# Reshaping a nanobody against a ribonuclease P protein

The target was the protein component of ribonuclease P, the enzyme that trims the 5′ leader from precursor tRNA, from Bdellovibrionales.

Target sequence: MESNAPFVLKRNSEFLELKKQGRRFWPTSWLLLNYRHRPEGSIRFGVTASRKVGSAVVRNKLKRWCREFFRDFAKSDRGYGVEINVIFKPIDRGFYKGLSHDEFLKALNRGIETLRKPVSPGRADPARDVSHAPDNSSGR

Starting nanobody: EVQLVESGGGLVQAGESLRLSCAASGSISGFNSMGWYRQPPGKQREGVAAIYRNGVLAYAESVKGRFAISKANAKNTVYLQMNSLRPEDTAVYYCKVYLGDSTYWGQGTQVTVSS

Predicted complex (target, then binder):
């Protein structure tokens, strides 16, 4: 039975594995999604916001916005399995302090809608190309 | 109400292939997700492969490149092609379909891989 509540990624090894195995997509110049689909039908997410993104208050606000977003996403797409690291790129310290919730939602929604689209048989996914090594010997 | 019946399991040697089938008693065309889980001896059930409504496929890292999930809507059947089998792939394999707000499981089929 899949959980309705999304799981929060916390361990460094989980983020490193996602970085190595996942795909990347930039819905905006300041937001990067690093993600992979999982066979377990649950949402797992993490948030990367370095000290260059802003104060602890600003970073905690962004983390709260992500938790609320993925809670809603899990309700609307029950049984959908994905791991996502939401990465806020450093811009300047004032940028995220001034970021509205609506601007955040628009960007994250754009990212989620794009990662939900299937790859057409005749078109390559540029983010997948970056995330896939051509050499399979390291995987076994 | 949907019933799922797995078949195609058995005993094989390492390096060989098997194809599992999961036949559904009703239409699965409106599914949210379909997939395969496995329960190795003495371990908890773990996800192996899934197909989501949007056509996206997902695999456990341990099976990527070796296993392939597919479906045939006209036959209401989900498949798992398992190549280059290893002793670590030994498990009871379960089909799962999430349709509407309900999850359906098959009874399981044993796959045993000897060295």
């Amino acid at each position: 039975m899949e959980s309705n509540a999304p799981f929060v990624l916390k361990r460094n090894s989980e983020f490193l594995e996602l970085k190595k195995q996942g795909r990347r997509f930039w819905p905006t110049s300041w937001l990067l999604l690093n993600y992979r689909h999982r066979p377990e039908g649950s949402i797992r997410f993490g948030v990367t916001a370095s000290r260059k993104v802003g104060s602890a208050v600003v970073r905690n606000k962004l983390k709260r916005w992500c938790r609320e977003f993925f809670r809603d996403f899990a309700k609307s797409d029950r049984g959908y399995g994905v791991e996502i690291n939401v990465i806020f790129k450093p811009i300047d310290r004032g940028f995220y302090k001034g970021l509205s919730h609506d601007e955040f939602l628009k960007a994250l929604n754009r990212g989620i809608e794009t990662l939900r689209k299937p790859v057409s048989p005749g078109r390559a996914d540029p983010a997948r190309d970056v995330s896939h090594a051509p050499d399979n010997s390291s995987g076994r | 109400e949907v019933q799922l019946v797995e078949s195609g399991g058995g005993l094989v040697q390492a390096g060989e292939s098997l194809r599992l089938s999961c036949a559904a008693s009703g239409s699965i065309s409106g599914f949210n997700s379909m997939g395969w889980y496995r329960q190795p001896p003495g371990k908890q059930r773990e996800g192996v492969a899934a197909i989501y409504r949007n056509g996206v496929l997902a695999y456990a890292e341990s099976v990527k490149g070796r296993f392939a999930i597919s479906k045939a809507n006209a036959k209401n059947t989900v498949y798992l092609q398992m190549n280059s089998l290893r002793p670590e792939d030994t498990a009871v394999y379960y089909c799962k379909v999430y349709l509407g707000d309900s999850t359906y499981w098959g009874q399981g089929t044993q796959v045993t891989v000897s060295s």

Numbering runs sequentially along each chain and follows no antibody scheme. The site centred on two stretches of the target, H37–P39 and R78–G81, with E2 and R116 also within reach. The nanobody's CDR2 lay against both stretches and R116, while its CDR3 met E2, R78 and G79.

All structures and binding effects described here were computed, and none was measured. Each candidate carried one or more swaps in the parent sequence, meaning the best design up to that point.

## The centre of the site

With Y52F/Y98V, the predicted affinity for the target rose. Binder position 52 gave up hydrogen bonds to the backbone of target R38 and G81, but its ring stayed against Y80 and G81 and now met H37. Binder V98 lost the tyrosine's hydrogen bond to target R78, while binder N32, S33 and T103 formed new ones to R78 or G79. Neither swap could be credited alone, and both entered the parent sequence.

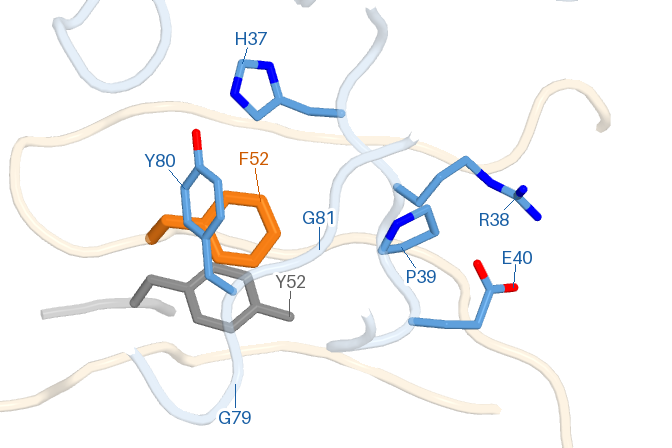
Y52F is shown near target H37–E40 and G79–G81, with the old side chain gray, the new one orange and target residues blue. In every panel, a dashed line is a polar contact in that particular model; the text goes by what most predictions agree on, which may be fewer bonds.

In our computational screen, A50Y was predicted to weaken binding severely. Binder A50 had rested against target P39, and with tyrosine there, no reliable complex emerged. The space beside the proline was probably too small for a ring, and alanine stayed.

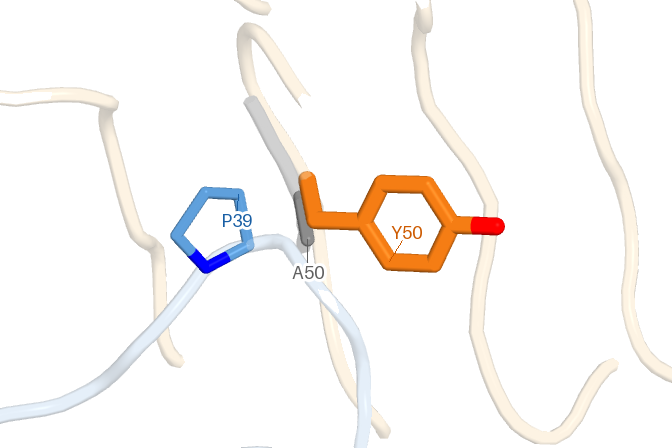
A50Y is shown beside target P39.

## CDR2 and the target helix

What N54R did to predicted binding was improve it. Binder N54 had only grazed target R116 and P118. In a shifted pose, arginine formed a salt bridge with target E113 and lay against R116, apparently outweighing the cost of bringing two positive charges together. R54 joined the parent sequence.

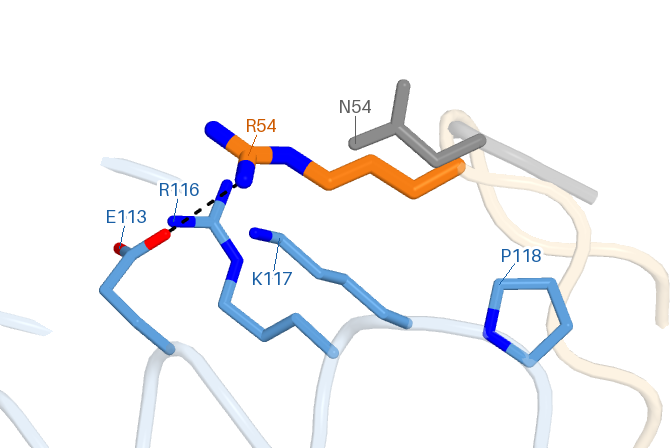
N54R is shown with target E113 and R116–P118.

With R54M/Y59W, modelled affinity stayed about where it was, so the parent sequence was kept. The pose shifted, and binder M54 lost the salt bridge but lay along target R116 and K117. Binder position 59 remained peripheral. Packing by a long, flexible side chain may have made up for the missing charge pair.

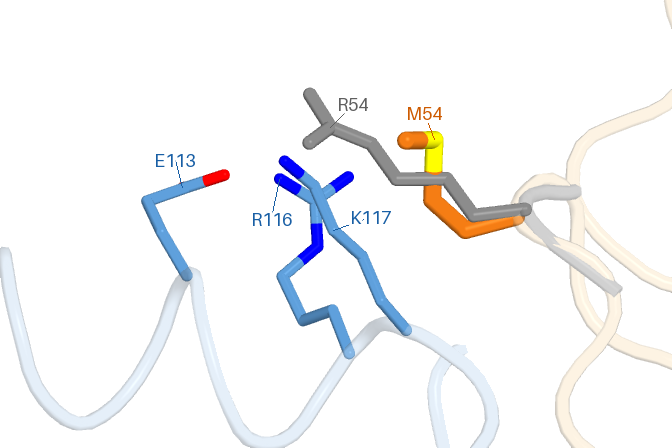
R54M is shown with target E113, R116 and K117.

The screen predicted weaker binding for R54V/L57H/G100W, which was set aside. Binder V54 still touched target R116 but could not pair with E113, and binder W100 lost the glycine's backbone hydrogen bond to target R78. Either loss could have mattered more than the new contact between binder H57 and target P134.

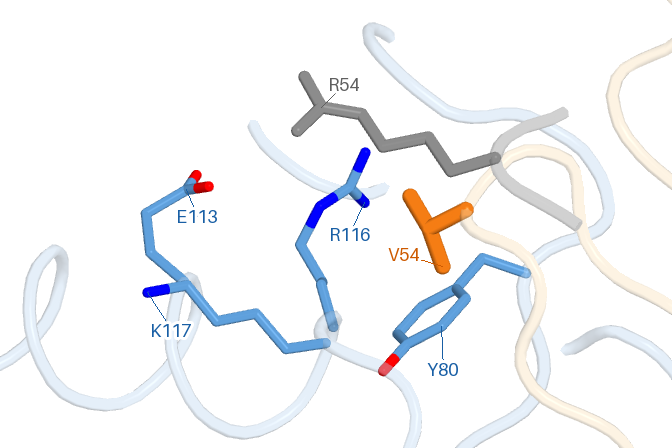
R54V is shown with target Y80, E113, R116 and K117.

## CDR1 beside target G79

Relative to the parent sequence, S33T/A50G reduced predicted binding and was dropped. Binder T33 added a hydrogen bond to the backbone of target G79, but glycine at binder position 50 left target P39 almost untouched. Contacts with target R116 and R78 also lapsed elsewhere, so alanine's methyl group may have helped seat the nanobody.

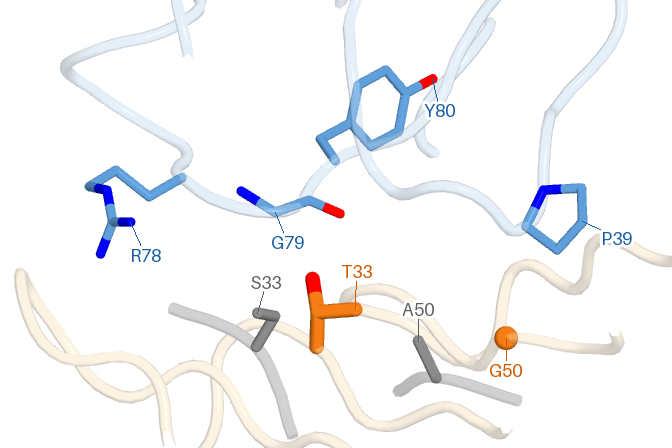
S33T/A50G is shown with target P39 and R78–Y80.

With S33R alone, computed affinity hardly moved, and the swap was not adopted. Arginine kept serine's contact with target G79, bonded to its backbone and formed a salt bridge with E2. As the pose shifted, however, binder Y37 moved from target E40 to P39, and binder V98 left target R78. Gains and losses seemed to cancel.

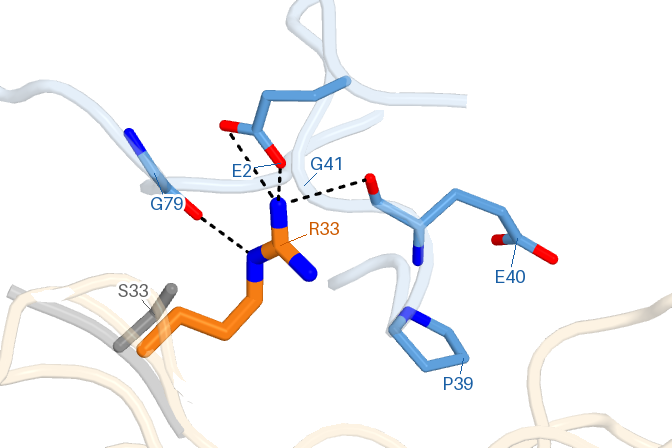
S33R is shown with target E2, P39–G41 and G79.

## The CDR2 face and its neighbouring loops

In our screen, F52N/R54N/V56Q was predicted to weaken binding sharply and was discarded. Binder F52 had covered target H37 and G79–G81, whereas asparagine reached only Y80. Binder N54 lost the salt bridge to target E113, and binder Q56 traded valine's packing along target R116–P118 for a hydrogen bond to the K117 backbone. The amides probably replaced too little of what they removed.

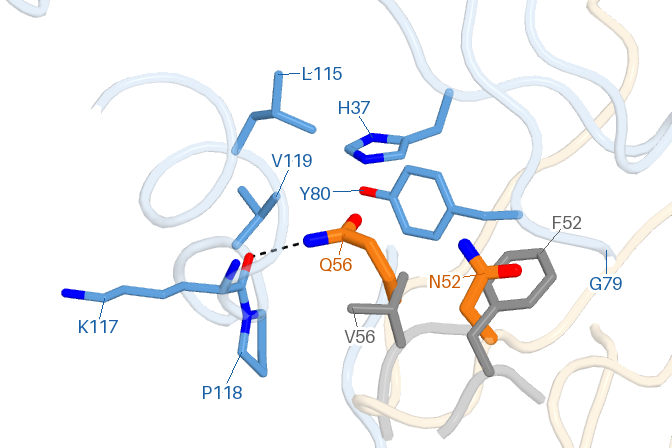
F52N/V56Q is shown with target H37, G79, Y80, L115 and K117–V119.

What S33T/F52H/G55R did to modelled binding was reduce it greatly, leaving the parent sequence in place. The candidate could not be positioned with confidence, so no new contacts explained the result. A more polar ring at binder position 52 or the loss of a flexible glycine at 55 were plausible causes.

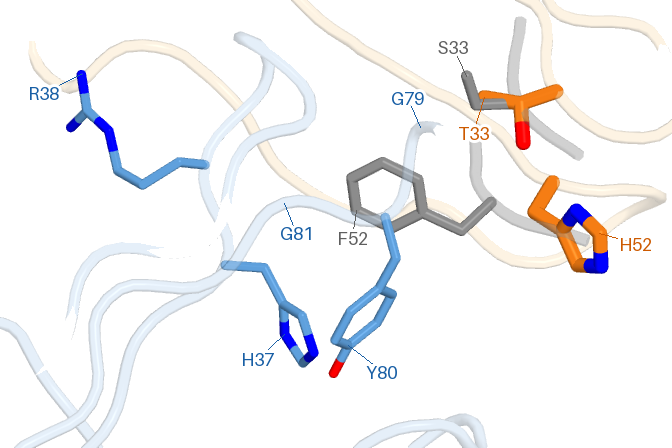
S33T/F52H is overlaid on the parent's pose near target H37, R38 and G79–G81.

With V56F/D101E, predicted affinity fell steeply, and neither swap was kept. Binder F56 reached beyond valine's contacts to target Y80, L115 and V119, but the pose shifted and binder R54 parted from target E113. Binder E101 also lost aspartate's backbone hydrogen bond to target R78. The larger ring may have won its contacts by displacing its neighbours.

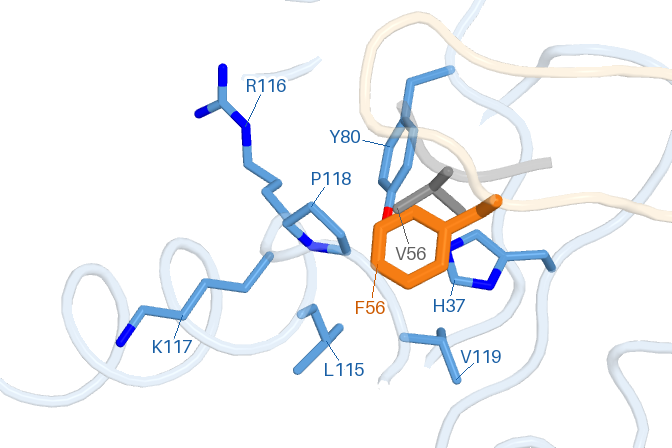
V56F is shown with target H37, Y80 and L115–V119.

The screen predicted essentially unchanged binding for A50S/G100L, so the parent sequence stood. Binder S50 stayed against target P39 and added a hydrogen bond to its backbone, suggesting that serine was small enough to fit. Binder L100 preserved the hydrogen bond to target R78, which came from the binder's main chain.

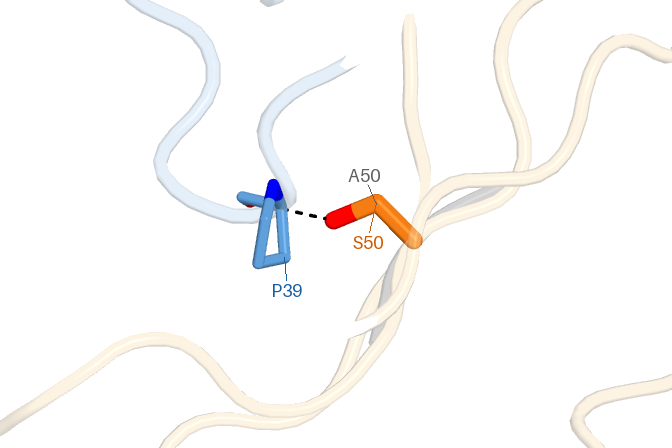
A50S is shown beside target P39.

Relative to the parent sequence, F52W/V56Q cut predicted binding heavily and was rejected. Binder W52 kept phenylalanine's partners and bonded to the backbone of target G79. Binder Q56 bonded to the backbone of target L115–K117 but lost valine's packing against K117 and P118, and binder G100 lost its bond to target R78. New hydrogen bonds must repay the cost of stripping water from polar groups, and these perhaps did not.

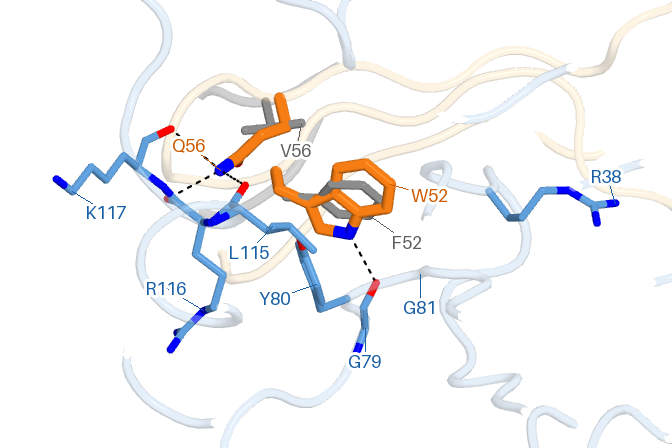
F52W/V56Q is shown with target R38, G79–G81 and L115–K117.

With N32V/G55S/Y59W, computed affinity dropped far below that of the parent sequence, which was retained. Binder N32 had bonded to the backbone of target R78, while binder G55 and Y59 only skimmed the target. No dependable pose was available to show the cause. Since Y59W had appeared in a neutral candidate, the other swaps were likelier suspects.

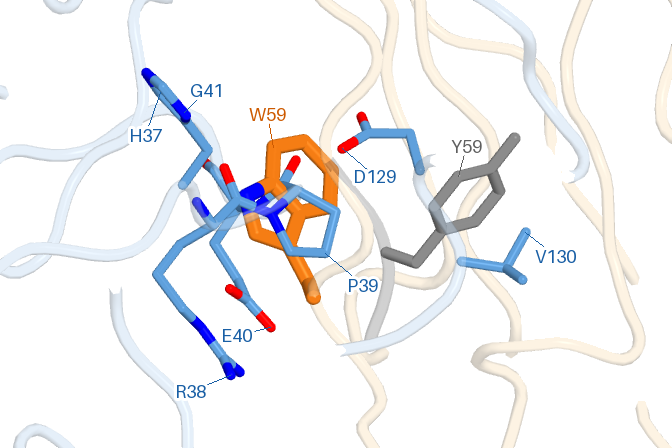
Y59W is overlaid on the parent's pose near target H37–G41, D129 and V130.

## Around the target's R78–G81 stretch

In our computational screen, S33R/M34L/V98F was predicted to strengthen binding. In a shifted pose, binder R33 again paired with target E2, and binder F98 added E2 to valine's contacts with R78 and G79. Binder D101 gained a salt bridge to target R78, while binder position 34 made no lasting contact before or after. Because S33R alone had been neutral, the gain probably required V98F, M34L or both. All three swaps entered the parent sequence.

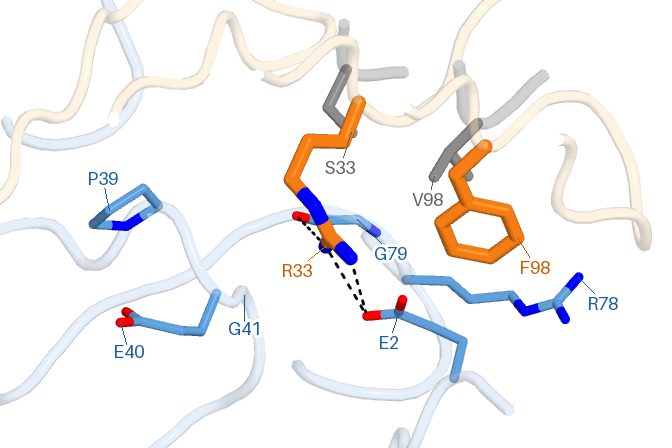
S33R/V98F is shown with target E2, P39–G41, R78 and G79.

What F52Y/R54Y did to predicted binding was reduce it, and the pair was left out. Binder Y52 bonded to the backbone of target R38, G41 and G81 but no longer lay against H37. Binder Y54 stayed on target R116 without the salt bridge to E113. Extra hydrogen bonds again seemed insufficient to offset the losses.

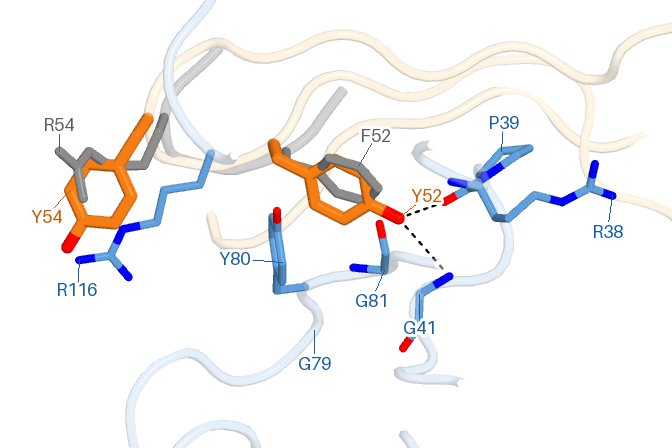
F52Y/R54Y is shown with target R38, P39, G41, G79–G81 and R116.

With R33S/R54N, modelled affinity fell sharply, so both arginines stayed. Restoring the starting residues removed their salt bridges to target E2 and E113. The pose also shifted, separating binder Y37 from target P39 and binder F52 from target H37. The arginines may therefore have helped hold the central contacts in place.

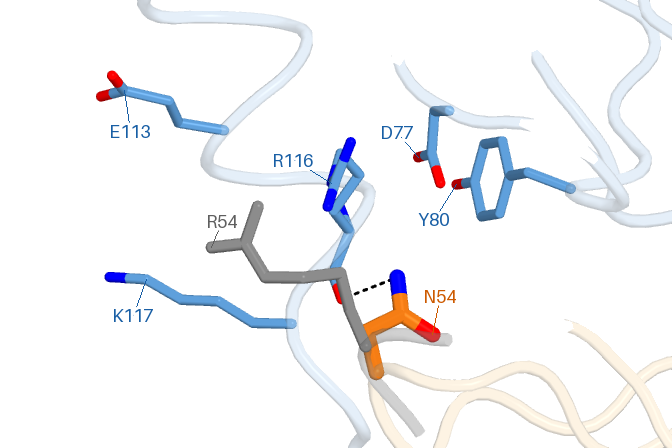
R54N is shown with target D77, Y80, E113, R116 and K117.

The screen predicted much weaker binding for N32P, which was not carried forward. Binder position 32 only brushed the target with either residue, so its own contacts explained little. Proline restricts the backbone and may have distorted CDR1, consistent with a shifted pose in which binder F98 left target E2.

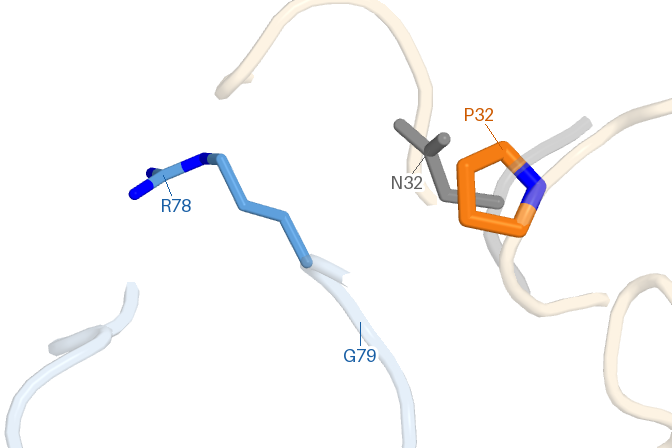
N32P is shown with target R78 and G79.

Relative to the parent sequence, F52V/V56E/T103S greatly reduced predicted binding and was discarded. No trustworthy pose was obtained. Binder T103 had scarcely touched target E2, so the likelier causes were removing the ring at binder position 52 and placing a charge at the closely packed position 56.

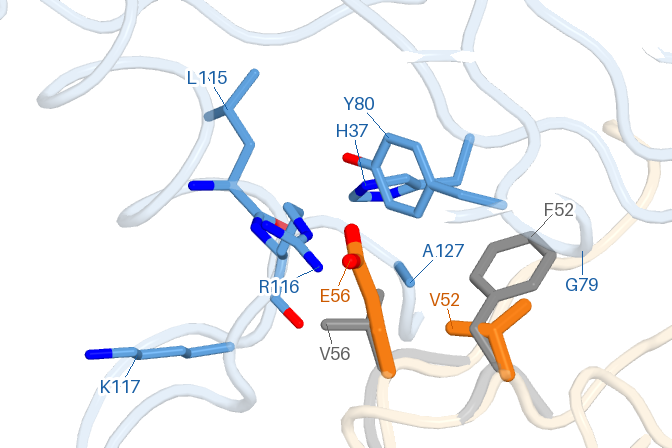
F52V/V56E is overlaid on the parent's pose near target H37, G79, Y80, L115–K117 and A127.

## The interface as a whole

The best design carried S33R/M34L/Y52F/N54R/Y98F. It was predicted to bind far better than the starting nanobody, and its interface was modelled with confidence.

Final sequence: EVQLVESGGGLVQAGESLRLSCAASGSISGFNRLGWYRQPPGKQREGVAAIFRRGVLAYAESVKGRFAISKANAKNTVYLQMNSLRPEDTAVYYCKVFLGDSTYWGQGTQVTVSS

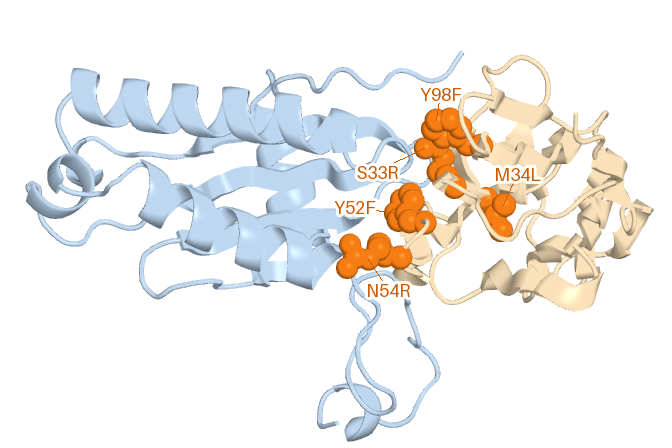
The whole final complex is shown with the target pale blue, the binder pale orange and side chains that differ from the start as orange spheres.

The predictions favored a closely fitted, nonpolar centre on the binder: phenylalanine at 52 against target H37 and G79–G81, compact valine at 56 against H37 and R116–P118, and a small residue at 50 against P39, where serine was tolerated as well as alanine. The preferences at 52 and 56 were inferred from combined swaps only.

Around that centre, they favored a long side chain at binder position 54, with arginine reaching target E113 and methionine a possible substitute. They also favored binder R33, L34 and F98 as a set, with R33 and F98 meeting target E2 and G79, and binder D101 pairing with target R78.

They disfavored a bulky ring at binder position 50 and proline at 32. Candidates that replaced binder F52, G55 or V56 all fared worse, even when they added hydrogen bonds, so the modelled target appeared to reward a preserved central fit over extra contacts.